Researcher: The target is a bacterial cold-shock protein: MSTGTVKFFSETKGFGFITPSEGKDLFFHVSQIQGHEPRDGDKVEFEVGESQKGPCAINVQVVD

The starting antibody Fv, numbered sequentially along each chain, is: VH: EVQLVQSGAEVKKPGESLKISCKGSGYTFTNYKIGWVRQMPGKGLEWMGMIDNYDSRTYYSEKFKVQVTISADKSISTAYLQWSSLKASDTAMYYCARVSYSNGKLQYYWGQGTLVTVSS VL: DIVMTQTPLSLSVTPGQPASISCRSSQSLLGFLGNNLLHWYLQKPGQSPQLLIYEASNRDSGVPDRFSGSGSGTDFTLKISRVEAEDVGVYYCMQSEERPLTFGQGTKVEIK

Predicted starting complex, target first:
Amino acid sequence: MSTGTVKFFSETKGFGFITPSEGKDLFFHVSQIQGHEPRDGDKVEFEVGESQKGPCAINVQVVD
Amino acid sequence: EVQLVQSGAEVKKPGESLKISCKGSGYTFTNYKIGWVRQMPGKGLEWMGMIDNYDSRTYYSEKFKVQVTISADKSISTAYLQWSSLKASDTAMYYCARVSYSNGKLQYYWGQGTLVTVSS
Amino acid sequence: DIVMTQTPLSLSVTPGQPASISCRSSQSLLGFLGNNLLHWYLQKPGQSPQLLIYEASNRDSGVPDRFSGSGSGTDFTLKISRVEAEDVGVYYCMQSEERPLTFGQGTKVEIK
Repeated sequence: MSTGTVKFFSETKGFGFITPSEGKDLFFHVSQIQGHEPRDGDKVEFEVGESQKGPCAINVQVVD
Repeated sequence: EVQLVQSGAEVKKPGESLKISCKGSGYTFTNYKIGWVRQMPGKGLEWMGMIDNYDSRTYYSEKFKVQVTISADKSISTAYLQWSSLKASDTAMYYCARVSYSNGKLQYYWGQGTLVTVSS
Repeated sequence: DIVMTQTPLSLSVTPGQPASISCRSSQSLLGFLGNNLLHWYLQKPGQSPQLLIYEASNRDSGVPDRFSGSGSGTDFTLKISRVEAEDVGVYYCMQSEERPLTFGQGTKVEIK
């Protein structure tokens, strides 16, 4: 389980990027969000998954 | 168990206002989104928009953005679809739905539908 | 918006015979994880829609194995190997790749 901060989330397109505590920004799709949708700057927990274009975030959850 | 119970059928005249409801139970209402889907008589399904019940953020498909208002009352776990001035072309079945992913599987829960008839 | 086009719009099928429904999207539904964000629903007469196939090819729990989905990218197919009376209704494809979520026009399947 990794942590990071939402860099942005596009409600219109249903995707965003997370800036993890370590490493490069990770793409995530709205289908990987658990619970309510994040806002820019929200703290999140997630897992690092593999995409066809490299690492991405999956099972993304906003944490308080 | 998760249930979405919608308000009853409506018969209205053009120009009248209307607010129909969708009450969620069996889950934490504020943790999920409610979407609205229109089905005109003899036609297919159209996604109208949704509300995130955590903070009441709404998203509308462009087609419906100025035609309806989506809202919710968290205190009674209820989402609403509202028209300020109905047209005959608003005659349709309206479904609410909670559509989300869980453990990689698309999960959905549909209300039973609310028939809205608008005629002169 | 992603436009979903189903063909045919209507099928009249002899019981026990196969049926095939095509769904084409205006842009790729292949998701970032290599999964196709295309789903099939059945709306039986007088009922709310129910999920049959998720992510192009996975049957939902309790869906008979005579239903199968295939395809990738922009072209998808739902097949019913032997149509039964309980399969009557309108079949919709739906995409969840981007917002707004969009449905095909529906394919009405009936028994002749």

Modeller: Every structure and outcome here comes from prediction rather than measurement.

Researcher: The first trial is L to R at position 30 of the light chain, where leucine grazes target Q52. What's that likely to do to binding?

Modeller: Likely nothing, so the starting design remains the current lead. Arginine also just grazes Q52, suggesting a peripheral position.

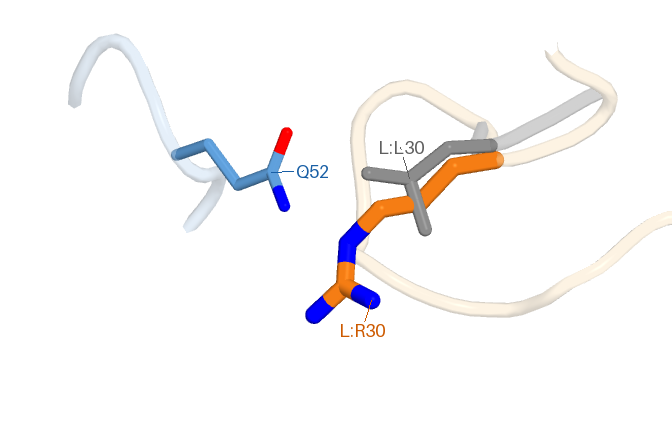
Light L to R at position 30 beside target Q52, with the old side chain gray, the new one orange and target residues blue. Throughout, dashed lines are the polar contacts of just the one model drawn; some don't hold up in repeat predictions, and the text doesn't count them.

Researcher: Light R99 forms a salt bridge with target E37 and a hydrogen bond to the target's E11 backbone. Is R to Y at position 99 worse?

Modeller: No, it is predicted to be equivalent, and isn't kept. Tyrosine hydrogen-bonds to target E37, and heavy D52 gains a salt bridge with target R39, perhaps offsetting the lost contacts.

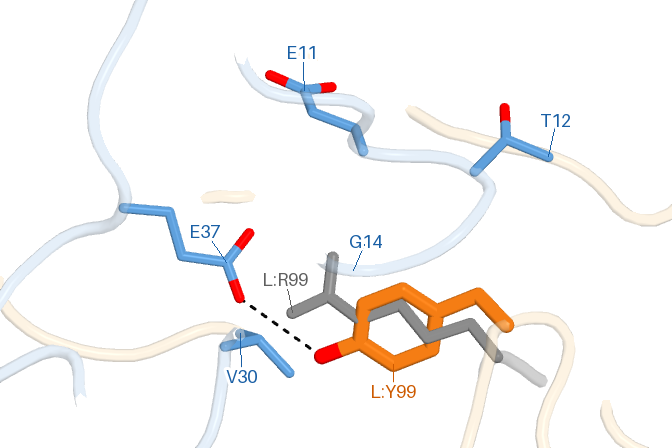
Light R to Y at position 99, with target E11, T12 and E37.

Researcher: Light L37 only brushes target H29. What is the expected outcome of L to H at position 37?

Modeller: Likely improved binding, and this becomes the current lead. Histidine packs against target H29, while light E98 gains contact with target K13. The flat, polar ring may fit against H29 better than branched leucine.

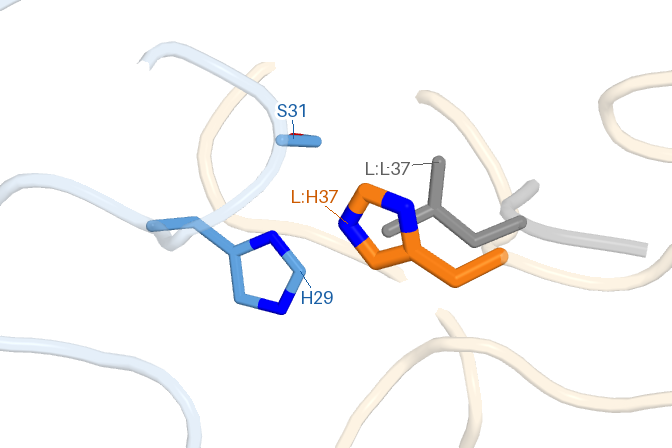
Light L to H at position 37, with target H29 and S31.

Researcher: Heavy Y108, in CDR-H3, makes no consistent target contact. Does Y to F at position 108 do anything at all?

Modeller: Yes, it strengthens predicted binding and is carried forward. Phenylalanine has no lasting contact either, but others shift: heavy Y101 gains packing with target V30 and heavy R57 with target E11, while heavy D52 loses it with target H36. Removing the hydroxyl presumably acts indirectly.

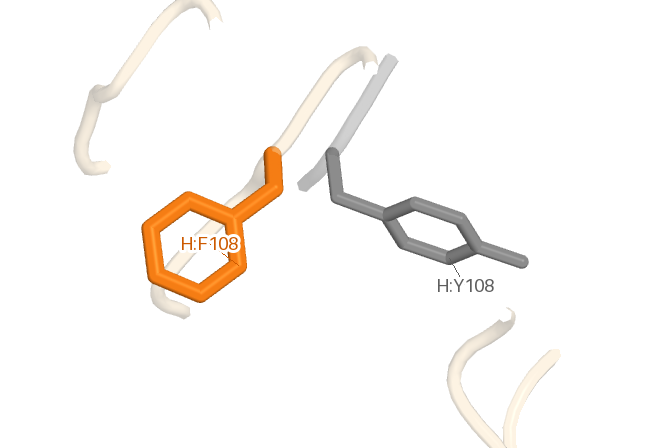
Heavy Y to F at position 108, with no target residue close enough to draw.

Researcher: Heavy K33 rests against target E37 in a salt bridge. Does K to R at position 33 make a weaker binder?

Modeller: Yes, weaker in the prediction, so lysine stays. Arginine keeps both the packing and the salt bridge, so the contacts don't explain the loss.

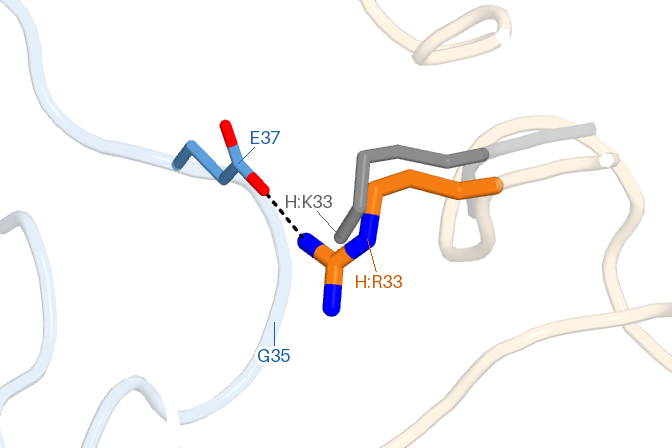
Heavy K to R at position 33, with target G35 and E37.

Researcher: In the current lead, heavy Y59 skims target E11. What's Y to L at position 59 likely to do?

Modeller: Likely enhance binding greatly, and it joins the current lead. Leucine packs against target E11. Light R99 now lies against target E11 and T12, trading its hydrogen bond to the E11 backbone for a backbone-to-backbone one with T12. The smaller side chain may let this target loop settle closer.

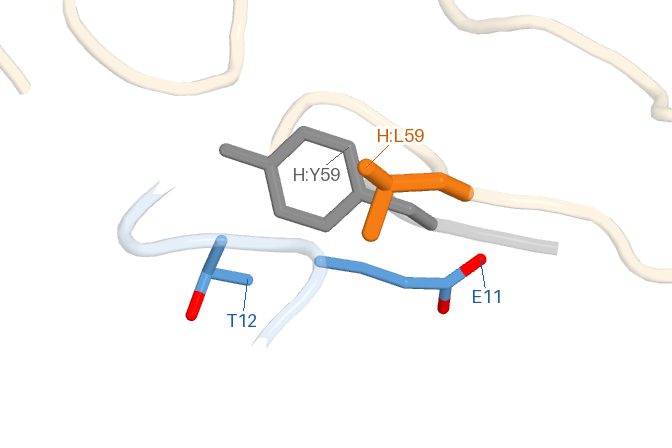
Heavy Y to L at position 59, with target E11 and T12.

Researcher: Light E97 hydrogen-bonds through its backbone to target H29. Is E to T at position 97 worse than the current lead?

Modeller: No, modelled binding is equivalent, and glutamate stays. Threonine makes the same backbone bond, which probably explains the tolerance.

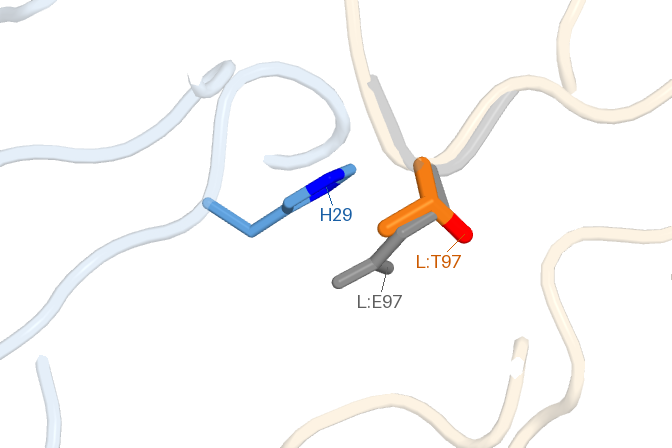
Light E to T at position 97, with target H29.

Researcher: Heavy Y54 lies against target H36. Give me the expected outcome of Y to N at position 54.

Modeller: Likely impaired relative to the current lead. Asparagine hardly reaches H36, and heavy D52 and R57 both lose their hydrogen bonds to the target's E37 backbone. The aromatic ring may brace this part of CDR-H2 against the target.

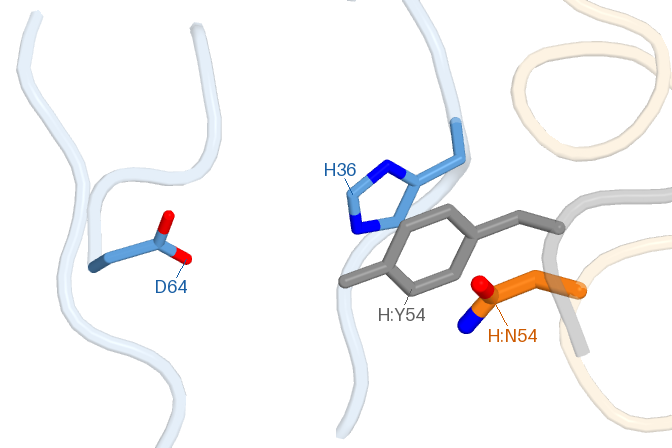
Heavy Y to N at position 54, with target H36 and D64.

Researcher: Heavy N103 lightly touches target Q34 and N59. Does N to G at position 103 affect binding at all?

Modeller: Not really, it's predicted to be neutral and isn't adopted. Glycine retains only a faint contact with target N59, so the asparagine side chain seems to contribute little.

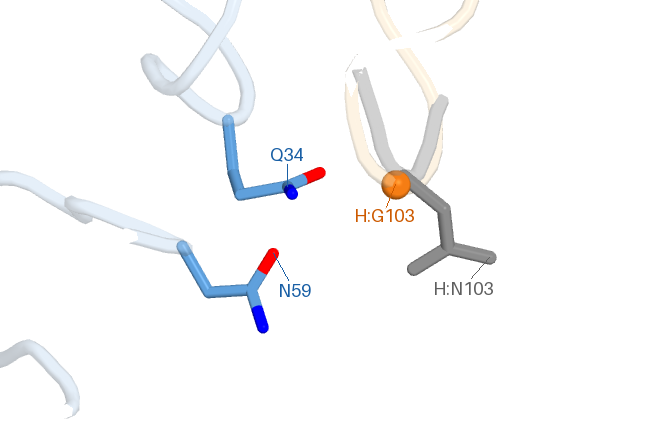
Heavy N to G at position 103, with target Q34 and N59.

Researcher: Heavy V99 has no stable contact with the target. Might V to E at position 99 weaken binding?

Modeller: Not weaker, just equivalent by prediction, so valine stays. Glutamate finds no steady partner on the target either. Light R99 regains its bond to the target's E11 backbone, without evident benefit.

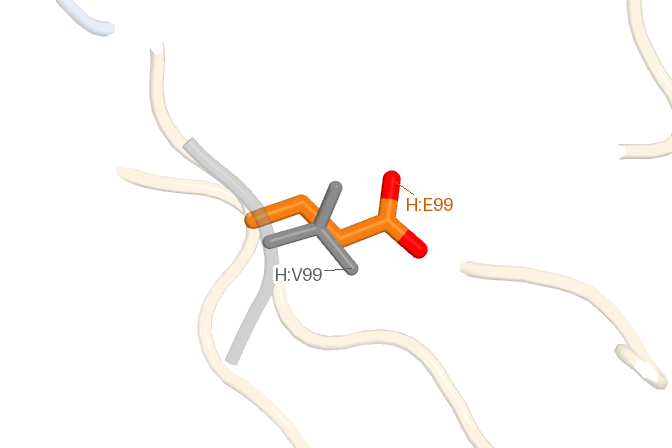
Heavy V to E at position 99, with no target residue near enough to show.

Researcher: Heavy R57 forms a salt bridge with target E11, bonds to the target's E37 backbone and packs against target R39 despite their like charges. What's R to Q at position 57 likely to do?

Modeller: Likely diminish binding. Glutamine packs against and hydrogen-bonds to R39, which also gains a salt bridge with heavy D52. But the bridge to E11 goes, as do the bonds from heavy positions 52 and 57 to the E37 backbone. Those losses apparently outweigh any relief from repulsion.

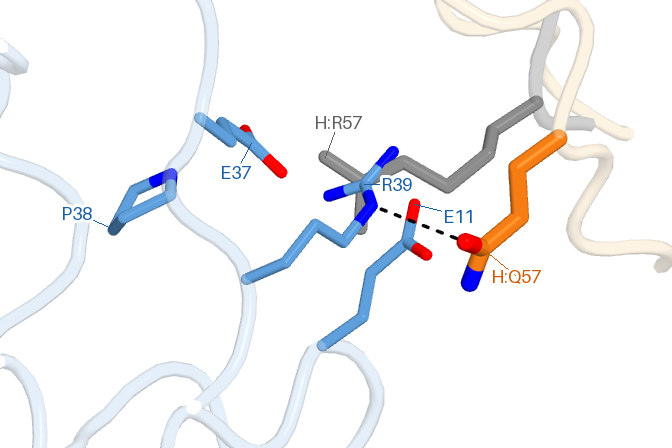
Heavy R to Q at position 57, with target E11, E37, P38 and R39.

Researcher: Light H37 sits against target H29. Is H to G at position 37 worse than the current lead?

Modeller: Yes, predicted binding is far worse. Glycine makes no steady contact, and light F32 gains target H29 while losing target K53. Heavy D52 and R57 also lose their bonds to the target's E37 backbone, suggesting that the gap disturbs how both chains sit.

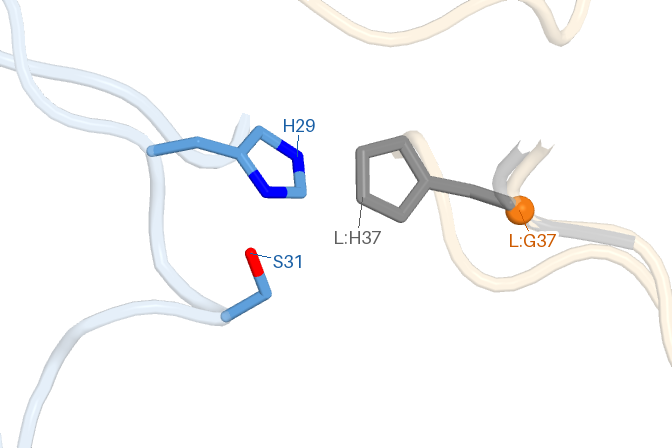
Light H to G at position 37, with target H29 and S31.

Researcher: Heavy G104 just reaches target S31 and Q32. What outcome is expected from G to F at position 104?

Modeller: Likely severely impaired binding. Phenylalanine packs against target Q32 and contacts appear elsewhere, including a salt bridge from heavy K33 to target E11. Yet both bonds to the target's E37 backbone disappear. The ring may push the target out of position, or the loop may need glycine's flexibility.

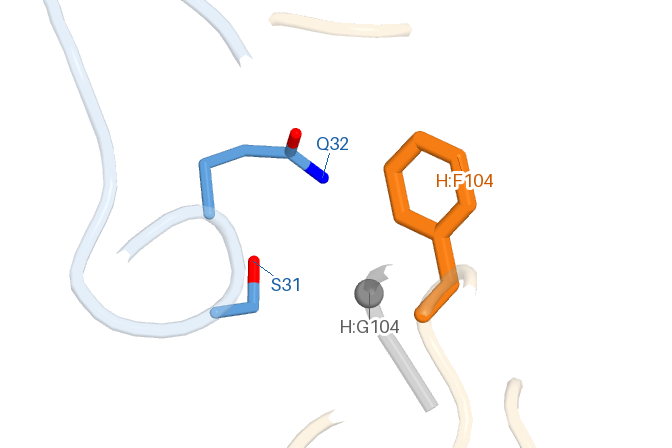
Heavy G to F at position 104, with target S31 and Q32.

Researcher: Heavy R57 engages target E11, E37 and R39. Does R to A at position 57 do anything to binding?

Modeller: Yes, it is predicted to weaken it. Alanine scarcely touches R39, and the E11 salt bridge and both E37 backbone bonds are lost. Heavy D52 pairs with target R39 and heavy L59 meets target T12, but neither seems to make up for arginine's reach and charge.

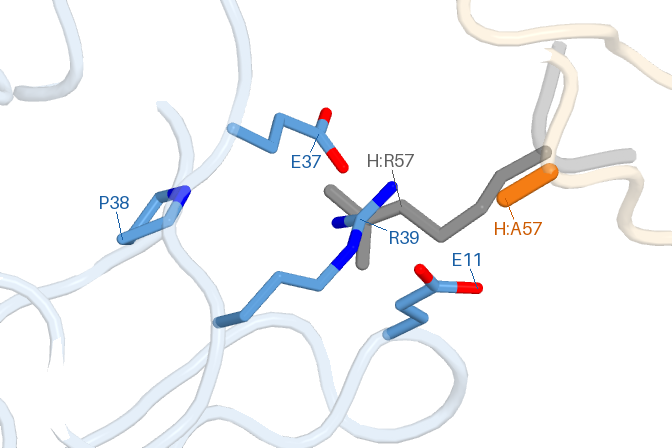
Heavy R to A at position 57, with target E11, E37, P38 and R39.

Researcher: Light H37 packs against target H29. Would H to L at position 37, restoring the starting residue, make a weaker binder?

Modeller: Yes, a weaker one as modelled. Leucine only brushes H29, and packing is lost between light E98 and target K13, and between light R99 and target E11. Histidine appears to support these CDR-L3 contacts as well as making its own.

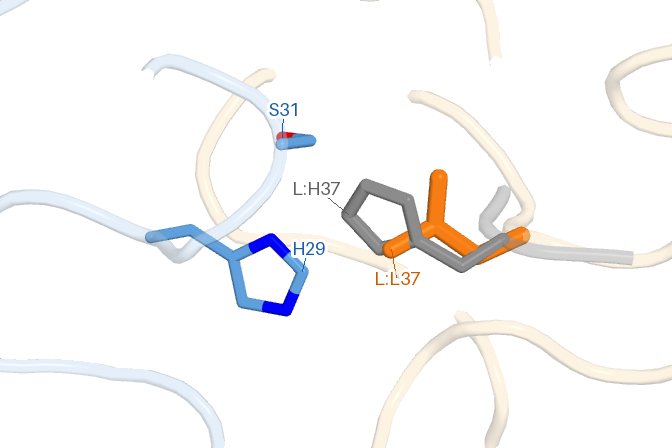
Light H to L at position 37, with target H29 and S31.

Researcher: Heavy D52 contacts target H36 in the current lead and bonds to the target's E37 backbone. What's D to R at position 52 likely to do?

Modeller: Likely diminish binding sharply. Arginine reaches target E11, packing against it in a salt bridge. However, heavy Y54 loses its packing with target H36, and heavy R57 loses both its backbone bond to target E37 and its packing with target R39. A long, positive side chain near R57 probably disrupts the loop's fit.

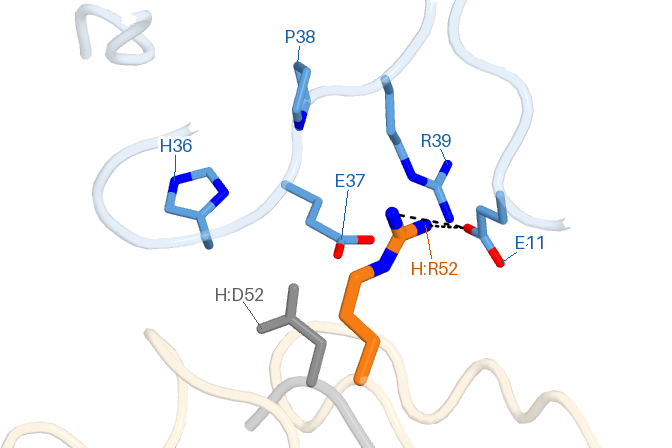
Heavy D to R at position 52, with target E11, H36, E37 and R39.

Researcher: Heavy L59 rests against target E11. Is L to H at position 59 worse than the current lead?

Modeller: Yes, it is predicted to be worse, so leucine stays. Histidine hydrogen-bonds to target T12 instead of packing against E11. Together with tyrosine's result, this suggests that a compact nonpolar side chain fits better than a polar ring.

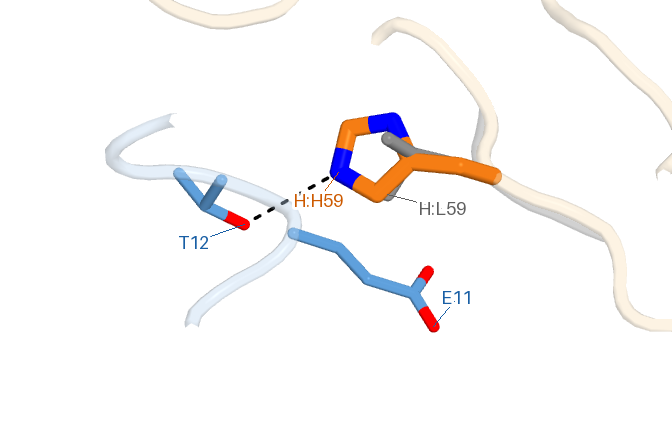
Heavy L to H at position 59, with target E11 and T12.

Researcher: Which design is best overall?

Modeller: The one combining light L to H at position 37, heavy Y to F at position 108 and heavy Y to L at position 59. Its predicted binding is far better than the starting design's, and its interface is modelled with confidence: VH: EVQLVQSGAEVKKPGESLKISCKGSGYTFTNYKIGWVRQMPGKGLEWMGMIDNYDSRTLYSEKFKVQVTISADKSISTAYLQWSSLKASDTAMYYCARVSYSNGKLQFYWGQGTLVTVSS VL: DIVMTQTPLSLSVTPGQPASISCRSSQSLLGFLGNNHLHWYLQKPGQSPQLLIYEASNRDSGVPDRFSGSGSGTDFTLKISRVEAEDVGVYYCMQSEERPLTFGQGTKVEIK

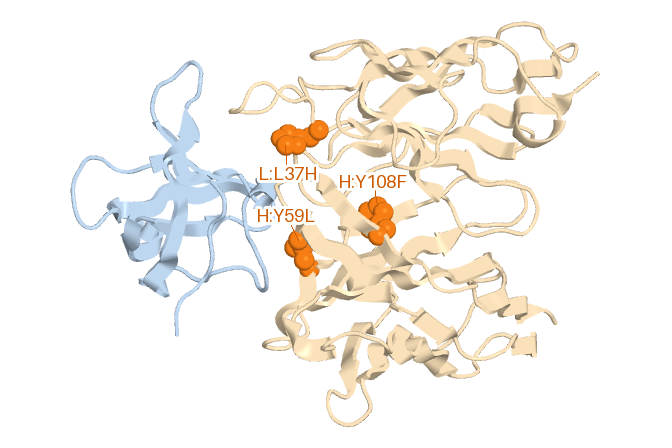
The final complex, with the target pale blue, the binder pale orange and side chains that differ from the start as orange spheres.

Researcher: What does this target want from a binder?

Modeller: The predictions favor a precise heavy-chain fit along target H36 to R39: lysine at 33 for E37, an aromatic ring at 54 for H36, and aspartate at 52 with arginine at 57 for the E37 backbone. Every variant that loses both backbone bonds fares worse. They also favor leucine at heavy 59 against target E11, glycine at heavy 104 and, indirectly, phenylalanine at heavy 108.

On the light chain, they favor histidine at 37 against target H29. Light F32 and L33 supply hydrophobic packing around target F27 and I58, though no trial tests them. Light 30, 97 and 99 and heavy 99 and 103 each tolerate the one replacement tried.

The predictions argue against bulk at heavy 104, arginine at heavy 33 or 52, and shrinking heavy 54, heavy 57 or light 37. A new salt bridge appears to be a poor trade when it costs the existing fit.